The target was a histidine kinase from Methylobacterium, possibly a single domain of it.

Target sequence: MIWAADQRGHIAYVCREWKEMTGQDTEQACGSGWLDMIHPEDRDFVAKAFMKALAKAASFTMTYRLRSRTSEYIWVRSSAIPSFSPDTSVFLGYLGSLSSGGEHQPTAADAQLDVFNPPEPSPGFEPLSPLDRVADHLMLAHSAAQAARDTVLMQMIEISLFQVGKLLSQQGHATHGGNVH

Starting minibinder sequence: MSAVERLYEESRESAPEVIDEVGELIERRLSALRSSSSSSSRAQYQLQRLFALLFFLIRLSRR

The two are predicted to dock like this:
Amino acid sequence: MIWAADQRGHIAYVCREWKEMTGQDTEQACGSGWLDMIHPEDRDFVAKAFMKALAKAASFTMTYRLRSRTSEYIWVRSSAIPSFSPDTSVFLGYLGSLSSGGEHQPTAADAQLDVFNPPEPSPGFEPLSPLDRVADHLMLAHSAAQAARDTVLMQMIEISLFQVGKLLSQQGHATHGGNVH
Amino acid sequence: MSAVERLYEESRESAPEVIDEVGELIERRLSALRSSSSSSSRAQYQLQRLFALLFFLIRLSRR
């Protein structure tokens, strides 16, 4: 289950499973609404750890109690990495994942922050696929089209970005029947 | 309404599903990095590119 937060630490996206787990709609979770789902005893600790990570653009892993839709608190593990624009000069926010059902039950909320060094481009780095390369170029082209203020061109690039996202996701699925027919 | 505008609106209608699917792809790649016990600069770089794509799609869907 993934989530994304902007550069100010406000939740910008949660996956559909969030509503299934918490009963909270995506719009309700956005901003700071997700903090209301954290156990009161863990809330200040988690908020402070997140603010500390945000200030340093540090990656982190946190464990804390999250309120389920049945009002039962469940231990979760939330890991996140910072994201940077294609040129790595601009911090965009966090991409995180959240899971439950670890090997051992925690006894208290915990947080581990690590220095994150964005990987630099290397002559030996190739895109995983041609579609990954297309996505990169389309994102750069969108920024240029936005600066040129051409609405139709921006819309065409945006259509292509959604299409590339769809195609990349289809490549990522392990389907036994779809590849031969 | 122009053909481009129609395609744009159709893309926006499917945007939530595409965003969820890209998010699931990202989660699988994150999980693979953790299980390998070794971090690859290449794999982390490529994950950052998908992450940037996810942010683009979210921003586009919310306009």
């Amino acid at each position: 289950m993934i989530w994304a937060a902007d550069q100010r630490g406000h939740i910008a996206y949660v996956c559909r499973e969030w509503k299934e787990m918490t009963g909270q709609d995506t719009e309700q979770a956005c901003g700071s609404g997700w903090l209301d789902m954290i156990h009161p005893e863990d809330r200040d600790f988690v908020a402070k750890a997140f603010m500390k990570a945000l200030a340093k653009a540090a990656s982190f892993t946190m464990t804390y109690r999250l309120r389920s839709r049945t009002s039962e608190y469940i231990w979760v593990r939330s890991s996140a990495i910072p994201s940077f624009s294609p040129d790595t000069s601009v911090f965009l926010g966090y991409l995180g994942s959240l899971s439950s059902g670890g090997e051992h039950q925690p006894t208290a909320a915990d947080a581990q922050l690590d220095v994150f060094n964005p990987p630099e481009p290397s002559p030996g780095f190739e895109p995983l696929s041609p579609l990954d390369r297309v996505a990169d170029h389309l994102m750069l082209a969108h920024s240029a089209a936005q600066a040129a203020r051409d609405t139709v061109l921006m819309q065409m690039i945006e259509i292509s970005l959604f299409q590339v996202g769809k195609l990349l996701s289809q490549q990522g699925h392990a389907t036994h029947g779809g590849n031969v027919h | 309404m122009s053909a481009v505008e129609r395609l744009y609106e159709e893309s926006r209608e499917s945007a939530p599903e595409v965003i969820d699917e890209v998010g699931e792809l990202i989660e699988r790649r994150l999980s693979a990095l953790r299980s390998s016990s070794s971090s690859s600069s290449r794999a982390q770089y490529q994950l950052q590119r998908l992450f940037a794509l996810l942010f683009f799609l979210i921003r586009l869907s919310r306009r």

All structures and effects on binding described here were predicted by a model, and none was measured.

## Variant 1: positions 8 and 49

With isoleucine in place of Tyr8 and alanine in place of Arg49, the binder came out behind the starting design in the prediction. Tyr8 had lain against the target's Gln155, Glu158 and Ile159, hydrogen bonding to Glu158; isoleucine reached only Ile159. Alanine gave up a salt bridge to target Asp136 and a hydrogen bond to the backbone of Pro86. Either mutation could have been responsible.

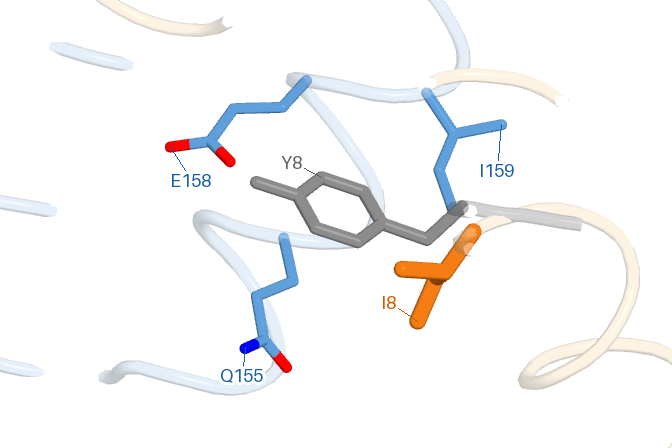
Isoleucine (orange) in place of binder Tyr8 (gray), with target Gln155, Glu158 and Ile159 (blue). The close-ups each come from a single predicted structure, whose polar contacts are dashed; some don't hold up in repeat predictions, and the text doesn't count them.

## Variant 2: position 11

Glutamate in place of Ser11 made the design less likely to bind, by the model. This first-helix position kept its contact with target Phe162, reached Ile159 and formed a salt bridge with Lys166. Those gains did not explain the result, though holding a charge beside hydrophobic residues may have been costly.

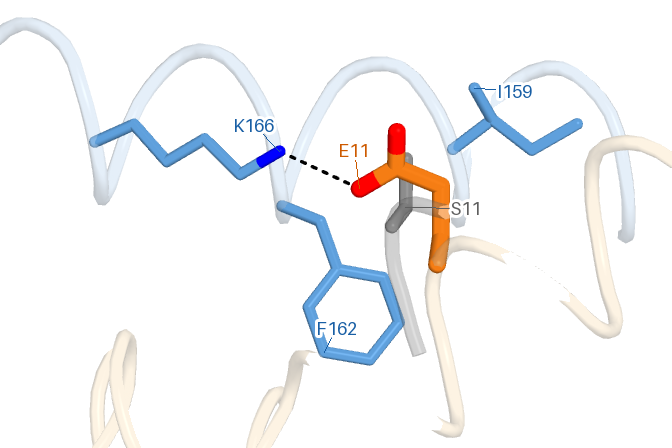
Glutamate in place of binder Ser11, with target Ile159, Phe162 and Lys166.

## Variant 3: positions 4 and 19

A binder with methionine in place of Val4 and aspartate in place of Ile19 fell far behind in the prediction. Val4 had rested on target Met156, and Ile19 on target Tyr13. The model could not place the variant reliably, so its contacts were unknown. A carboxylate was plausibly a poor substitute for a hydrophobic group against the tyrosine ring.

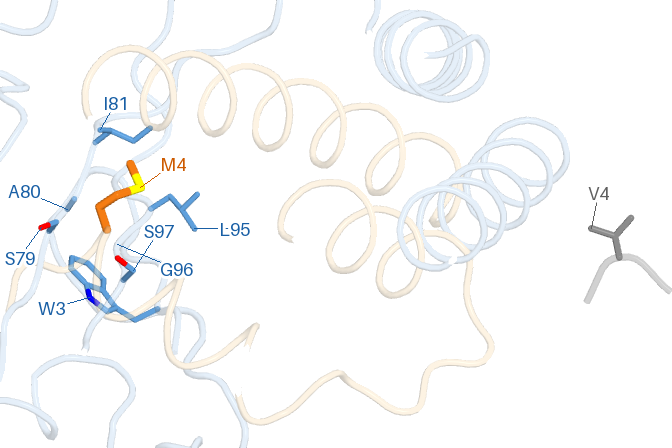
Methionine in place of binder Val4, superimposed on the earlier design's pose, with target residues including Trp3, Ile81 and Leu95.

## Variant 4: position 42

Alanine in place of Arg42 came out ahead in the prediction, and this variant became the working design. Early in the binder's second helix, the small side chain still met target Phe125, suggesting that arginine's length and charge were unnecessary. Nearby, binder Tyr45 gained contact with target Leu128, and binder Gln48 with target Pro119, although some other contacts were lost.

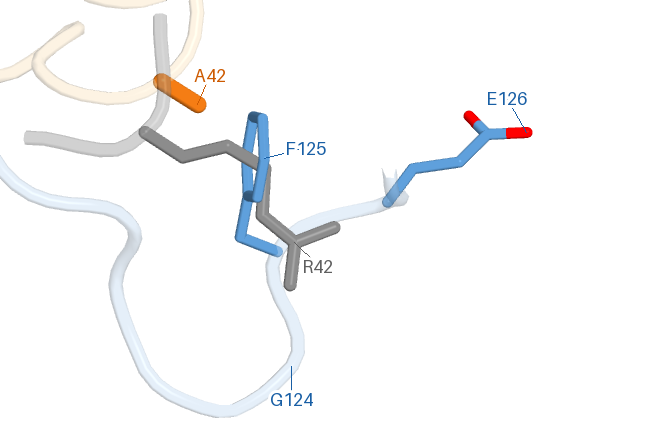
Alanine in place of binder Arg42, with target Gly124, Phe125 and Glu126.

## Variant 5: positions 48 and 62

Histidine in place of Gln48, with lysine in place of Arg62, was predicted less likely to bind than the working design. Histidine lay against the target's Ile81, Phe116 and Pro119 but lacked glutamine's hydrogen bonds to Ser83 and the backbone of Pro82 and Phe84. Lysine lost arginine's hydrogen bond to the backbone of target Ala12. The new packing apparently did not offset the combined losses.

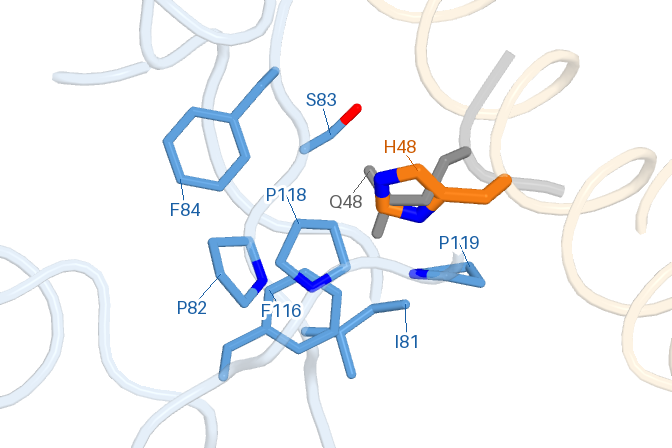
Histidine in place of binder Gln48, with target Ile81 to Phe84, Phe116 and Pro119.

## Variant 6: positions 25, 30 and 57

This variant carried glutamine in place of Leu25, isoleucine in place of Leu30 and arginine in place of Leu57. By the model it was far less likely to bind, and its placement was uncertain. Binder Leu25 had covered target Leu168, and binder Leu57 the target's Leu161 and Phe162, while Leu30 had been peripheral. Polar and charged groups probably suited that hydrophobic helix face poorly.

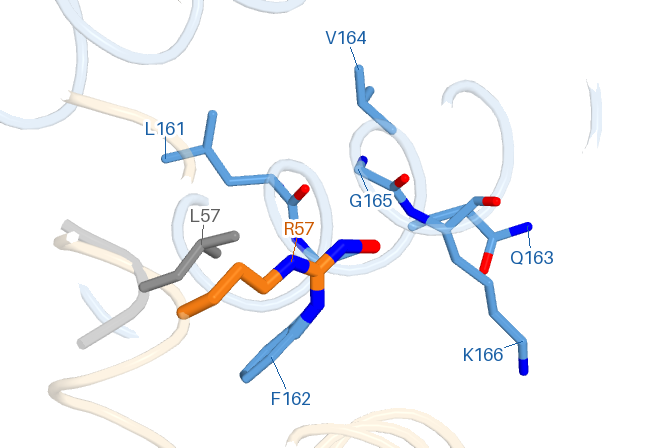
Arginine in place of binder Leu57, with target Leu161 to Lys166.

## Variant 7: positions 8, 23 and 27

Glutamine in place of Tyr8, threonine in place of Gly23 and alanine in place of Glu27 put the binder far behind in the prediction. Glutamine retained only target Ile159, and alanine lost glutamate's hydrogen bond to the backbone of target Met1. Threonine fitted more closely against target Ile2 and Tyr13, but any benefit seemed to be outweighed.

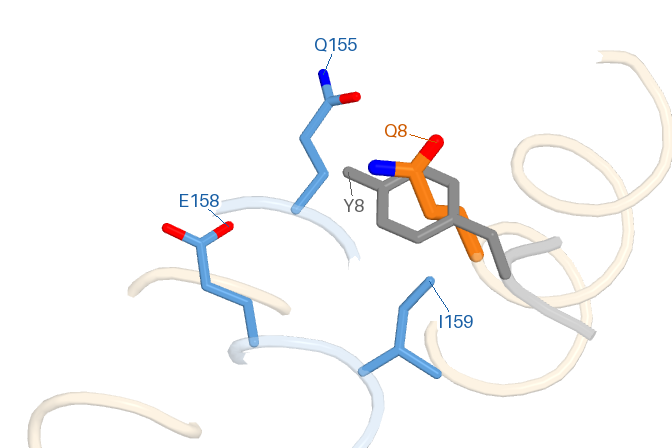
Glutamine in place of binder Tyr8, with target Gln155, Glu158 and Ile159.

## Variant 8: positions 8, 24 and 56

The binder received phenylalanine in place of Tyr8, aspartate in place of Glu24 and isoleucine in place of Phe56. The model rated it much less likely to bind. Phenylalanine lacked the hydroxyl that had bonded to target Glu158, and aspartate dropped a salt bridge to target Arg16. Isoleucine kept target Met139 but fell short of His142 and Leu161. The mutations' separate costs were unresolved.

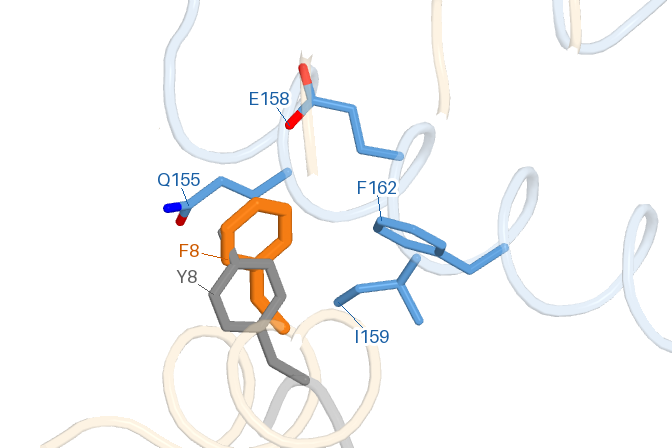
Phenylalanine in place of binder Tyr8, with target Gln155, Glu158, Ile159 and Phe162.

## Variant 9: positions 7 and 24

Valine in place of Leu7 and aspartate in place of Glu24 left the prediction about level, and neither was kept. Both shortened a binder side chain while preserving its character: valine still touched target Ile159, and aspartate this time held the salt bridge to target Arg16. This suggested that the other mutations had mattered more in variant 8.

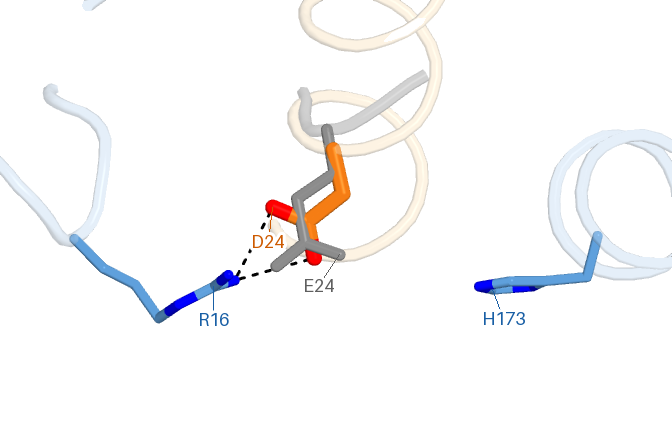
Aspartate in place of binder Glu24, with target Arg16 and His173.

## Variant 10: positions 41, 55 and 60

With proline in place of Ser41, leucine in place of Phe55 and isoleucine in place of Leu60, the design was more likely to bind, by the model. All three second-helix mutations entered the working design. Proline remained at the interface's edge. Leucine left the target's Ala4 to Asp6, kept Leu92 and gained Gly93, while isoleucine added target Leu161 to His142, Glu158 and Phe162. The helix may have settled better between the target's strands and helices, but no mutation could be credited alone.

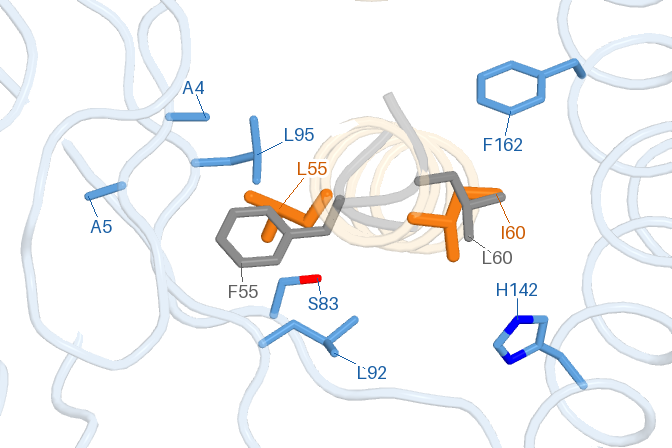
Leucine in place of binder Phe55 and isoleucine in place of Leu60, with target residues including Ala4, Leu92, His142 and Phe162.

## Variant 11: positions 5, 7 and 26

Methionine in place of Glu5, valine in place of Leu7 and tryptophan in place of Ile26 left the binder behind in the prediction. Methionine only grazed target Gln155, and valine met target Ile159. Tryptophan exchanged target Ile2 for Ile81, Leu95 and Gly96. Its bulk may have disturbed the fit, since a backbone hydrogen bond between binder Ala52 and target Ser83 disappeared.

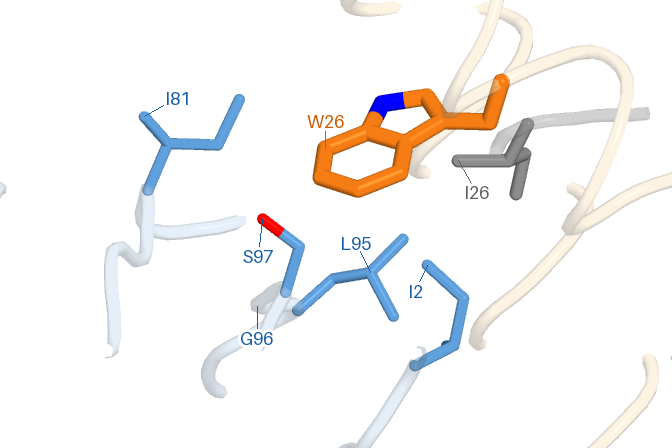
Tryptophan in place of binder Ile26, with target Ile2, Ile81 and Leu95 to Ser97.

## Variant 12: position 59

Tyrosine in place of Arg59 left the binder about as likely to bind, by the model, and was not carried forward. Arginine had merely brushed target Leu92, and tyrosine made similarly faint contact with target His142 and Gln146. Neither appeared to contribute much.

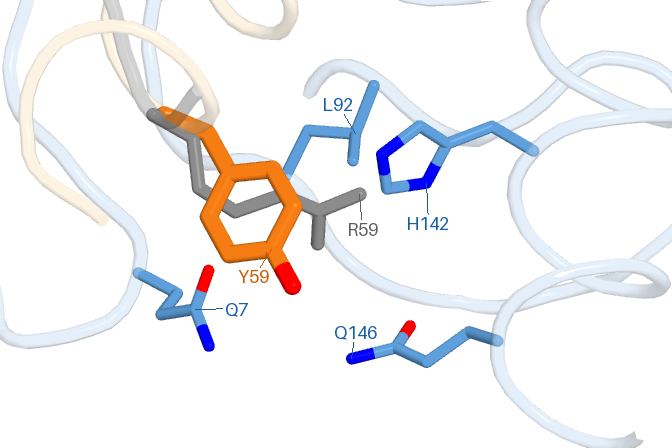
Tyrosine in place of binder Arg59, with target Gln7, Leu92, His142 and Gln146.

## Variant 13: positions 46, 49 and 52

The binder's second helix took leucine in place of Gln46, leucine in place of Arg49 and isoleucine in place of Ala52. It came out far behind in the prediction. Gln46's hydrogen bond to the backbone of target Pro127 and Arg49's salt bridge to target Asp136 vanished. Isoleucine reached target Leu92 and Met139, but the leucines now faced an acidic patch, target Asp132 and Asp136, probably a poor match.

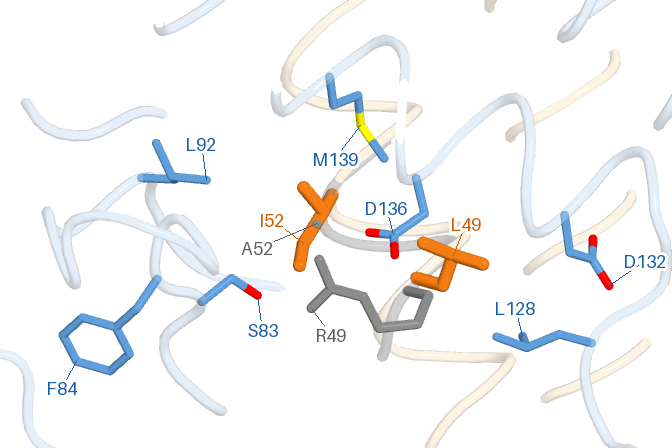
Leucine in place of binder Arg49 and isoleucine in place of Ala52, with target residues including Leu92, Asp132, Asp136 and Met139.

## Variant 14: positions 48 and 54

Histidine in place of Gln48 and phenylalanine in place of Leu54 moved the binder ahead in the prediction, and both joined the working design. Where leucine had scarcely reached target Tyr13 and Leu95, the larger ring engaged both, along with Ile2, plausibly filling a hydrophobic gap. Histidine kept target Pro119 and added Phe116. Unlike in variant 5, glutamine had already lost its hydrogen bonds, so replacing it may have cost less.

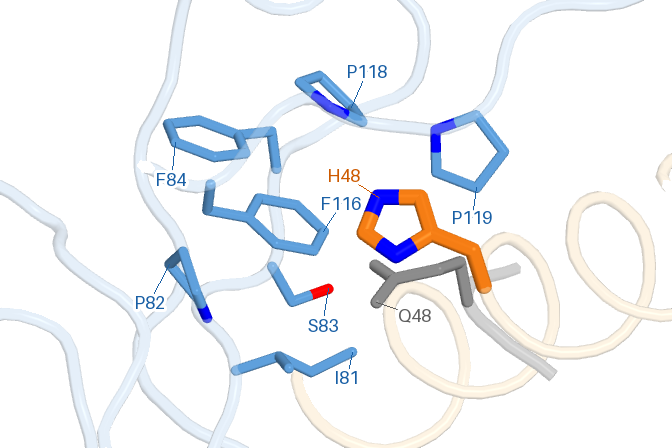
Histidine in place of binder Gln48, with target Ile81 to Phe84, Phe116 and Pro119.

## Variant 15: positions 7, 8 and 32

Given valine in place of Leu7, phenylalanine in place of Tyr8 and threonine in place of Ala32, the binder was far less likely to bind, by the model. Valine, tolerated in variant 9, touched target Ile159, and position 32 stayed clear of the target. Suspicion therefore fell on phenylalanine, which lost contact with target Gln155 and Glu158, including the hydrogen bond.

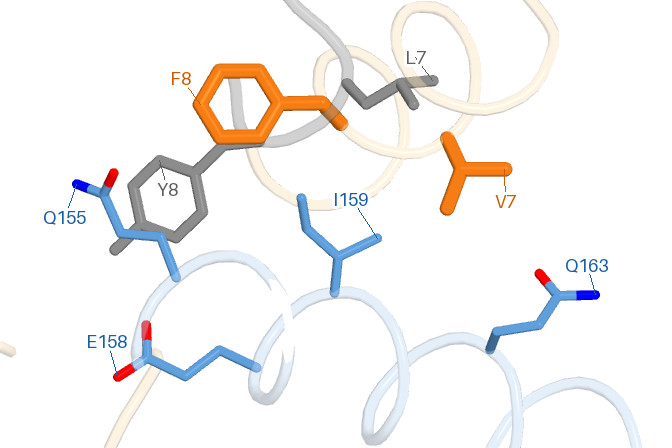
Phenylalanine in place of binder Tyr8 and valine in place of Leu7, with target Gln155, Glu158, Ile159 and Gln163.

## The final design

Variant 14 was the best overall, far ahead of the start in the prediction and with a confidently modelled interface. Its new residues were Pro41, Ala42, His48, Phe54, Leu55 and Ile60.

Final sequence: MSAVERLYEESRESAPEVIDEVGELIERRLSALRSSSSSSPAAQYQLHRLFALFLFLIRISRR

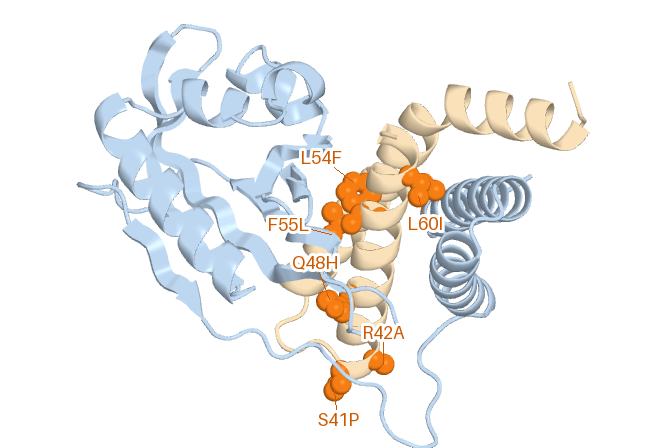
The final complex, with the target pale blue, the binder pale orange and side chains that differ from the start as orange spheres.

The predictions favored a hydrophobic binder face spanning two target surfaces. Binder Phe51, Phe54 and Leu55 covered the target's strands around Tyr13, Leu92 and Leu95, while binder Leu25, Phe56, Leu57 and Ile60 met its helices around Met139, Leu161, Phe162 and Leu168. Alanine was preferred to arginine at binder position 42. Target acids appeared to need polar partners, namely binder Tyr8 for Glu158 and binder Arg49 for Asp136: every variant replacing either came out behind, though always alongside other mutations.

The predictions argued against removing those partners and against glutamate at binder position 11. Less certainly, because the mutations came in groups, they disfavored tryptophan at position 26 and polar or charged side chains at the hydrophobic positions 19, 25 and 57.